# Side-chain changes in a minibinder against a DUF1579 protein

The target was a DUF1579 domain-containing protein from Alphaproteobacteria.

Target sequence: MISTLLSASPGRADPGAFTGLAGAWHGSGTVALEDGSTERIRCRATYGVTGPRMSLVLTCASDAYKFGLQADVLAEGSTISGSWTETSRGVSGVLQGRGGGGNFQLVATTAGFNANIALATRGNKQSVSIRADSQFRAANIALSR

Starting binder: MSLEEYMEENKRELSKFLIPKEKKQFDDFLKKIAKDKGLSDDQKKKRIKRIALFMQAFDQLFGAAAANQ

Co-folded model of the target and the binder:
């Protein structure tokens, strides 16, 4: 056979940092509040993945409120960059960090705060951990598809 | 402080920063919690406090002062 157009060997450079994320995910989480109490939330996340680009639509609700986040990011190797928007107020910021294989360490920034975000994905399960340097101290979301 | 006074106090304080949609969400929550006969007034106040703290935290992250809007 003279036409082996692709080596199927593992270890080739692969632009698929977001491989395995695509689809509709759902789950729940908690938000830690200033007084030590927690607020429960229910969330849905839809990932669109096209090569090195990923889009996210996240909607979450509790008994009293709903909110949404959107993000659009690019992977250049393991380097992740992009933007996010909170959709009810139209507030936007930057996402920067590193990741691949479904695992990411990102920083979301605006003029007023930084938030550290860890995403860990294994198969059809994903955890999202968020820690900010404001009154919104931490959020943890568990998703599945 | 009575449940009604506590509700009005939180409406006043949160109205300083909530947008119209969020004010409606909070008002709808207050109406629902007031009707809940399974909760004591103290239990209702605790839930109101938790929601108010969340809305304050949300504003801290996504309010006009936090963003270049």
């Amino acid at each position: 056979m003279i036409s082996t157009l692709l080596s199927a060997s593992p270890g080739r450079a692969d632009p698929g940092a977001f491989t395995g994320l695509a689809g509709a995910w759902h789950g729940s989480g908690t938000v830690a509040l200033e007084d030590g109490s927690t607020e429960r939330i229910r969330c849905r996340a839809t990932y669109g993945v096209t090569g090195p680009r990923m889009s996210l639509v996240l909607t979450c609700a509790s008994d009293a409120y709903k909110f949404g986040l959107q993000a659009d990011v690019l992977a250049e190797g393991s380097t992740i960059s992009g933007s996010w928007t909170e959709t009810s107020r139209g507030v936007s910021g930057v996402l920067q960090g590193r990741g691949g294989g479904g695992n990411f360490q990102l920083v979301a920034t605006t003029a007023g705060f930084n938030a550290n975000i860890a995403l860990a994905t294994r198969g059809n399960k994903q955890s999202v951990s968020i820690r900010a340097d404001s009154q919104f101290r931490a959020a943890n979301i568990a998703l599945s598809r | 402080m009575s449940l009604e006074e506590y509700m009005e106090e939180n409406k006043r304080e949160l109205s300083k920063f909530l947008i119209p949609k969020e004010k409606k969400q909070f008002d709808d929550f207050l109406k629902k919690i007031a009707k809940d006969k399974g909760l004591s007034d103290d239990q209702k106040k605790k839930r109101i406090k938790r929601i108010a703290l969340f809305m304050q935290a949300f504003d801290q992250l996504f309010g006009a002062a936090a963003a270049n809007q």

All structures and outcomes here came from computational prediction, and none was measured in an experiment.

## Round 1

E22D+Q25M+I51H+Q69H was predicted to bind far more weakly than the start. Binder Glu22 had formed a salt bridge with target Arg89, and binder Ile51 had rested against target Ala64. A shorter acid and a polar ring may have disturbed those contacts, but the variant could not be placed reliably.

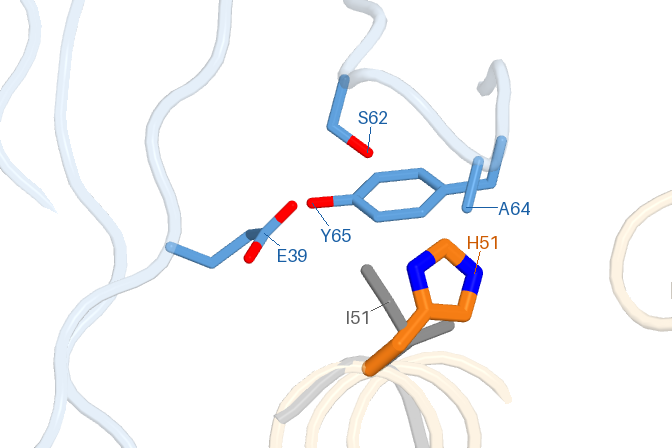
I51H overlaid on the earlier pose near target Ala64 and Tyr65, with the old side chain gray, the new one orange and target residues blue. Only one of the repeated predictions is pictured each time, with dashes for its possible hydrogen bonds; the discussion ignores those that don't recur across predictions.

## Round 2

R50Q+Q56R+F62W improved predicted binding and became the current lead. Binder Trp62 kept phenylalanine's contacts with target Trp84, Glu86 and Val91, adding packing against Arg89 and a hydrogen bond to Tyr65. The larger indole, with its NH donor, plausibly outweighed the loss of binder Arg50's salt bridge to target Glu39, though it was not tested alone.

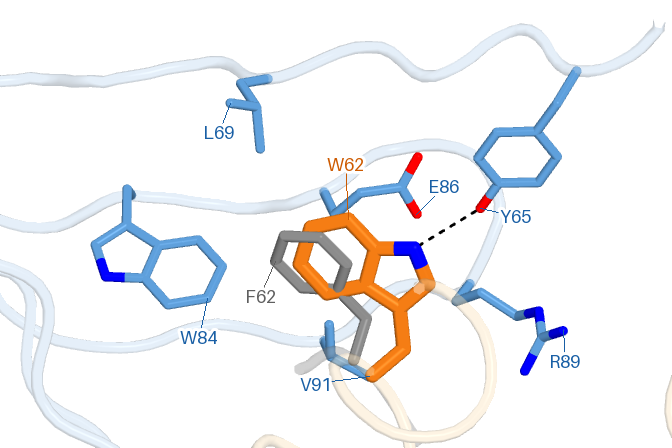
F62W among target Tyr65, Trp84, Glu86, Arg89 and Val91.

## Round 3

F26Y+F29I+A65E was expected to be a much weaker binder than the current lead. Binder Ala65 had nestled against target Val91, Thr110 and Phe113, whereas glutamate found no stable contact, perhaps because this largely nonpolar patch disfavors charge. Binder Ile29 also lost touch with target Asp63, and the binder shifted.

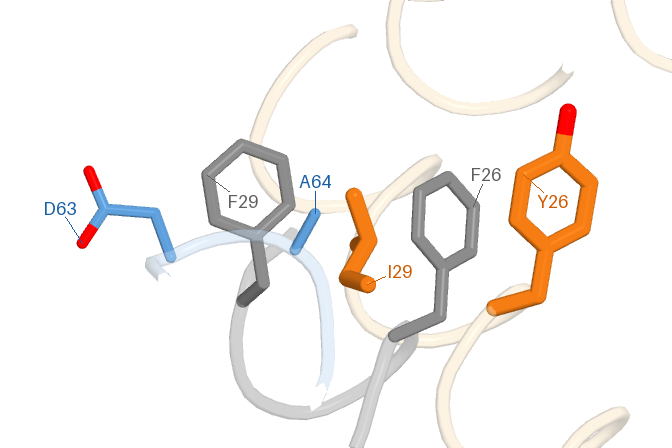
F29I and F26Y near target Asp63 and Ala64.

## Round 4

With Q25L+M55W+W62K, predicted binding fell sharply. Binder Lys62 only grazed target Arg89 and Val91, giving up the indole's broad packing. Binder Leu25 could not reproduce glutamine's hydrogen bond to the target Lys66 backbone, and the pose moved.

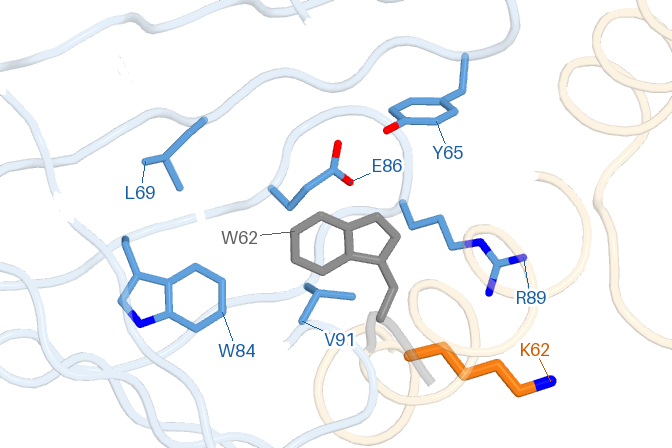
W62K beside target Trp84, Arg89 and Val91.

## Round 5

E22R+I51F+D59S greatly reduced predicted binding, leaving no trustworthy pose. Binder Glu22 and Asp59 had both paired with target Arg89. Removing these acids and putting a positive charge nearby probably hurt, and the bulkier binder Phe51 may have crowded target Ala64.

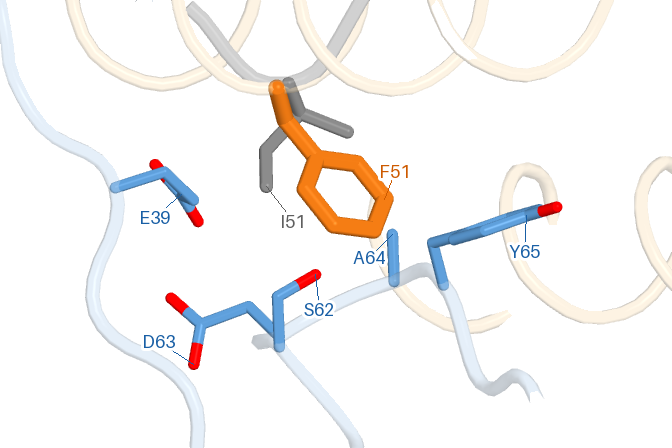
I51F overlaid on the earlier pose near target Asp63, Ala64 and Tyr65.

## Round 6

E22R+F58Y+L61F was predicted to bind much more weakly. Binder Arg22 hydrogen-bonded to the target Ala64 backbone, but its position's salt bridge to target Arg89 was gone. Binder Tyr58 and Phe61 kept their predecessors' packing partners, and Tyr58 added a hydrogen bond to target Glu86, making the charge reversal the likeliest culprit.

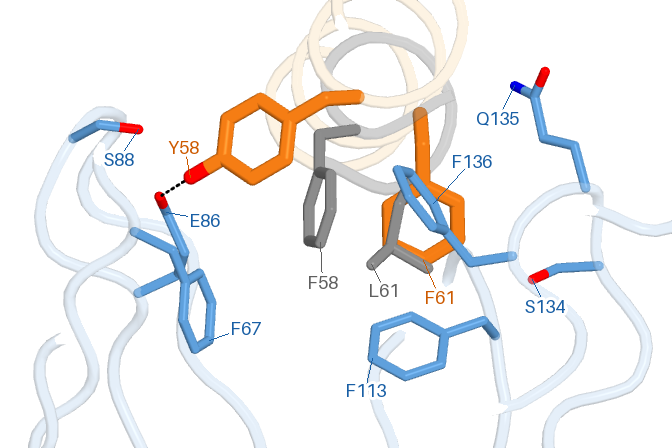
F58Y and L61F near target Phe67, Glu86, Phe113 and Phe136.

## Round 7

Predicted binding dropped steeply with M55Y+Q60L+W62Y+N68Y. Binder Tyr62 still met target Arg89 and Val91, but lost Trp84, Glu86 and the hydrogen bond to Tyr65. New contacts, from binder Tyr55 to the target Ala64 backbone and binder Leu60 to target Gln135, apparently could not compensate.

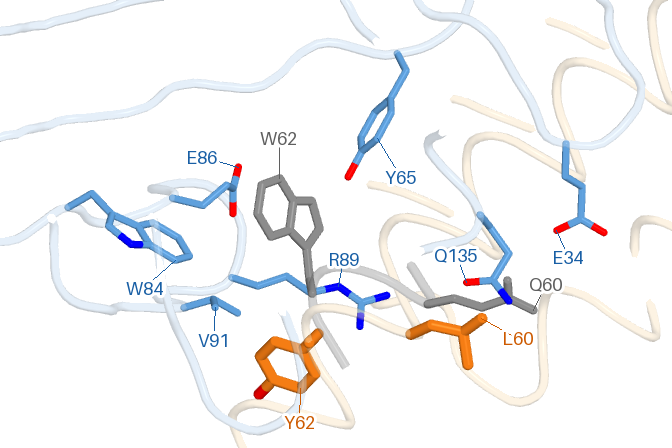
W62Y and Q60L with target Trp84, Arg89, Val91 and Gln135.

## Round 8

E22D+D59E+A66K was expected to be a weaker binder. Both acids still paired with target Arg89, and binder Lys66 gained packing against target Val91. Binder Gln25 lost its hydrogen bond to the target backbone, but overall the contacts did not clearly explain the decline.

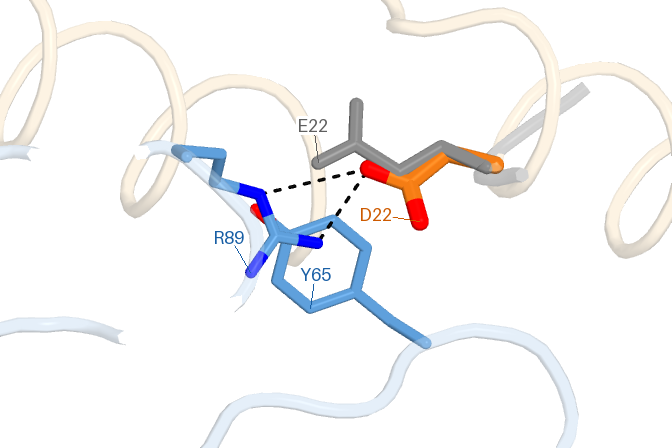
E22D beside target Tyr65 and Arg89.

## Round 9

Q25S+F29Y+W62L+N68G reduced predicted binding. Binder Leu62 neither reached target Trp84 nor hydrogen-bonded to Tyr65. Binder Ser25 lost target Lys66, and binder Gly68 only brushed target Ala111, suggesting that the smaller residues left the interface underfilled.

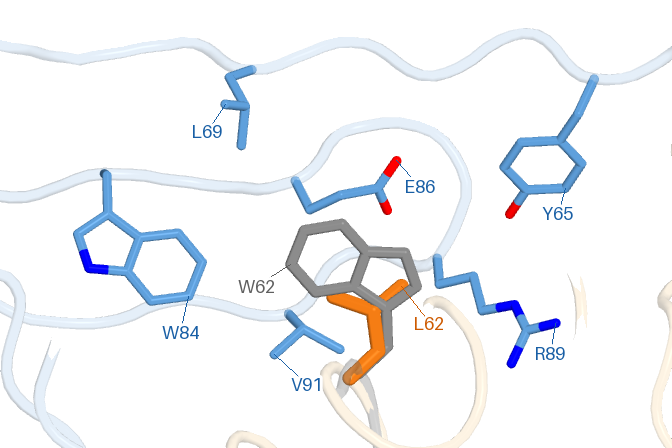
W62L among target Tyr65, Trp84, Glu86 and Val91.

## Round 10

Q25M+S40N+F54L+M55F was predicted to bind more tightly and became the current lead, on top of the round 2 changes. Binder Met25 lay against target Tyr65 and Lys66, while binder Phe55 covered target Ala64 as well as Tyr65. Binder Leu54 kept only target Leu33 and Glu39 from phenylalanine's wider footprint, but binder Gln60 gained a hydrogen bond to the target Gln135 backbone.

Better nonpolar packing around target Tyr65 may have helped, although no change was isolated. Binder Asn40 made no lasting contact.

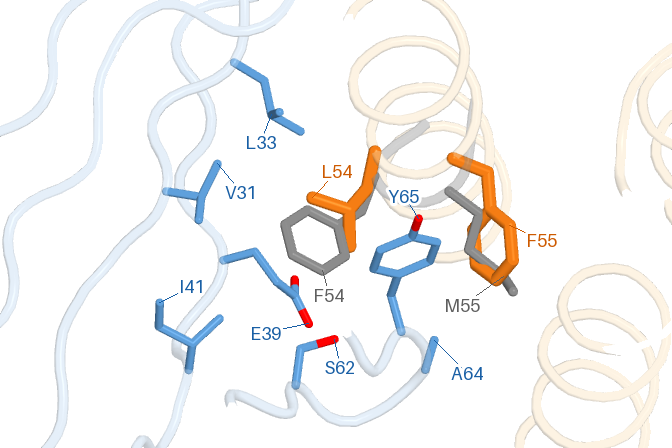
F54L and M55F near target Leu33, Glu39, Ala64 and Tyr65.

## Round 11

I19E+A57I+G63S left predicted binding essentially unchanged and was not kept. Binder Ile57 added contacts with target Leu33 and Glu34, while binder Glu19 lost target Ser88 and binder Gln60 let go of target Gln135. Gains and losses may have cancelled.

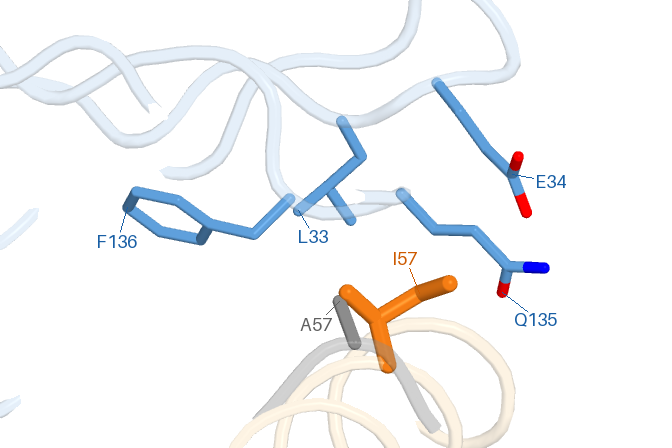
A57I among target Leu33, Glu34, Gln135 and Phe136.

## Round 12

K21D+F55Y+A57F+Q69N was predicted to bind more weakly. Binder Asp21 lacked lysine's hydrogen bond to target Ser88. Binder Phe57 met target Val31 instead of Gln135 and Phe136, and neighboring contacts loosened, as though the ring were too large for alanine's space.

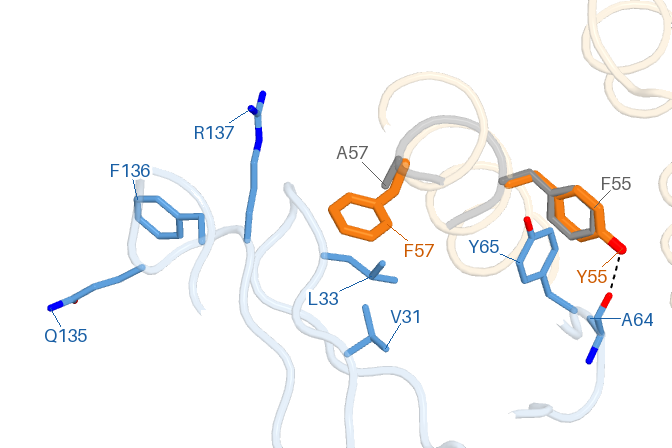
A57F and F55Y with target Val31, Ala64, Tyr65 and Phe136.

## Round 13

F17L+I51M+L54A brought a large reduction in predicted binding. Binder Ala54 touched target Tyr65 but surrendered leucine's contacts with target Leu33 and Glu39. Although binder Met51 reached more of the target than isoleucine had, trimming position 54 may have left a costly gap.

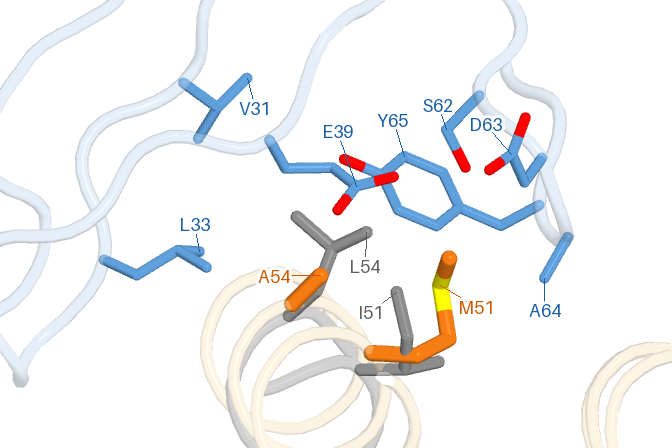
I51M and L54A near target Leu33, Glu39, Ala64 and Tyr65.

## Round 14

Q50R+R56Q+W62F, which undid round 2, was expected to give a weaker binder. Binder Arg50 regained its salt bridge to target Glu39, but binder Arg47 lost its bridges to target Glu39 and Asp63. Binder Phe62 lacked the hydrogen bond to target Tyr65 and packing against Phe67, Arg89 and Val91, again suggesting that tryptophan fitted better.

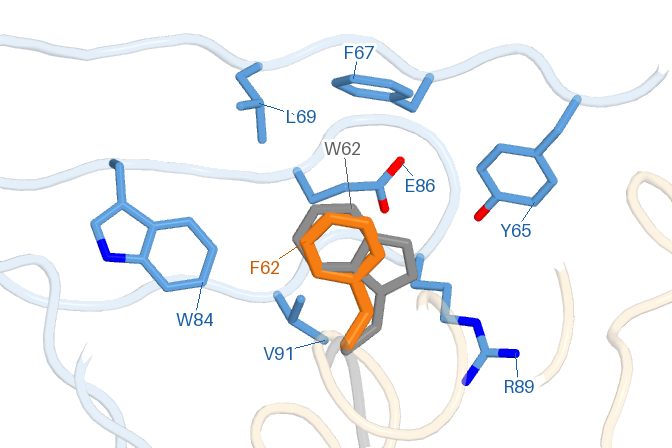
W62F among target Tyr65, Phe67, Leu69 and Trp84.

## Round 15

M25K+L53K+Q60M+L61M was predicted to bind far more weakly. Binder Lys53 traded leucine's packing along target Leu33, Glu34 and Asp35 for a salt bridge to Asp35. Binder Lys25 lost target Tyr65, and binder Met60 lacked the hydrogen bond to target Gln135. The new ion pair seemingly could not repay these losses.

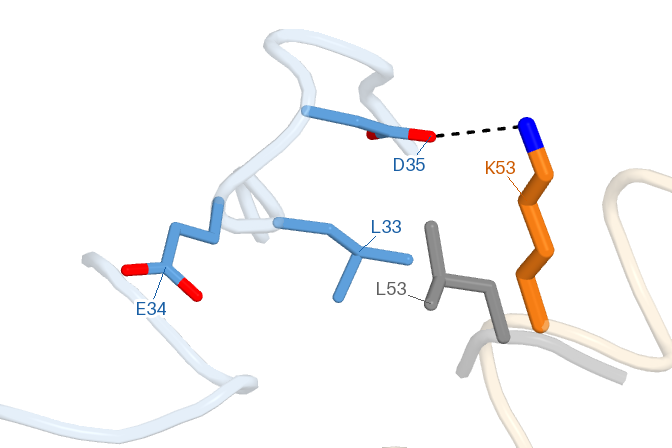
L53K beside target Leu33, Glu34 and Asp35.

## Round 16

Predicted binding was greatly reduced by F29L+A57L+Q60N+A65K. The shorter binder Asn60 no longer reached target Ser134 or Gln135. Binder Lys65 hydrogen-bonded to the target Ser92 backbone but lost alanine's packing against target Trp84 and Val91. As in round 3, a long, charged residue seemed ill suited there.

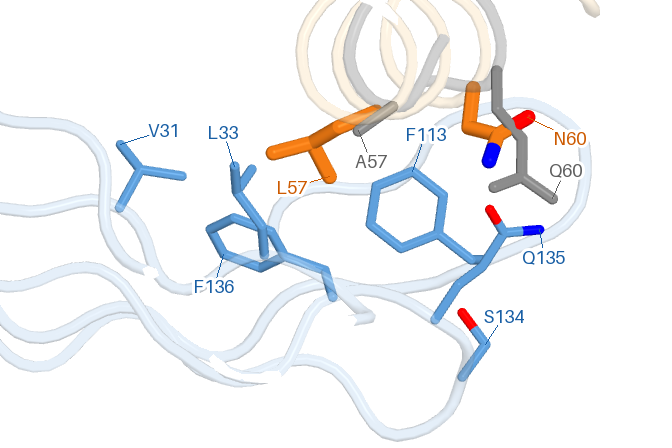
A57L and Q60N near target Phe113, Ser134, Gln135 and Phe136.

## Round 17

E22T+F55L+F58Q+W62D was expected to be a far weaker binder, and no dependable pose emerged. Binder Phe58 had rested against target Tyr65, Phe67 and Phe136. Making both it and binder Trp62 smaller and polar probably dismantled the hydrophobic core of the interface, while binder Thr22 offered target Arg89 no countercharge.

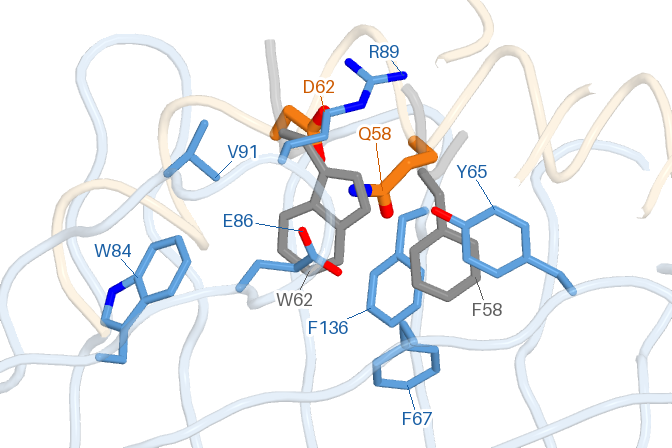
F58Q and W62D overlaid on the earlier pose near target Tyr65, Phe67, Trp84 and Phe136.

## The final design

The round 10 design was the best overall, carrying Q25M+S40N+R50Q+F54L+M55F+Q56R+F62W. It was predicted to bind far more tightly than the start, with a confidently modelled interface.

Final binder: MSLEEYMEENKRELSKFLIPKEKKMFDDFLKKIAKDKGLNDDQKKKRIKQIALLFRAFDQLWGAAAANQ

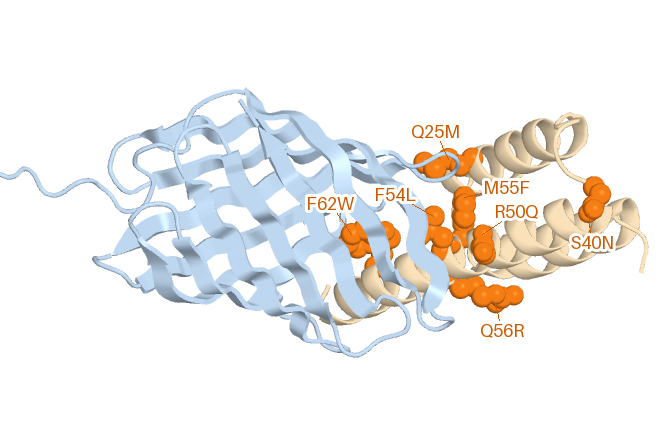
The final complex, with the target pale blue, the binder pale orange and side chains that differ from the start as orange spheres.

## What the predictions favor

Because changes always came in groups, preferences at single positions are inferences. The predictions favored an aromatic core on the binder's third helix: Trp62 spanning target Trp84, Arg89 and Val91 and hydrogen-bonding to Tyr65, Phe58 against target Phe67 and Phe136, and Phe55 over target Ala64 and Tyr65.

Around that core, they favored binder Glu22 and Asp59 as acids for target Arg89, and binder Gln60 to reach the target Gln135 backbone. Nonpolar side chains completed the interface, with binder Met25 at target Tyr65, binder Phe29 and Ile51 at target Ala64, and binder Leu53 and Leu54 at target Leu33. Binder position 65 did best as alanine, while 57 appeared to tolerate isoleucine as well.

In the binder, the predictions argued against replacing Trp62, reversing the charge at 22, charging position 65, shrinking 54 to alanine, or trading nonpolar packing for an extra polar bond.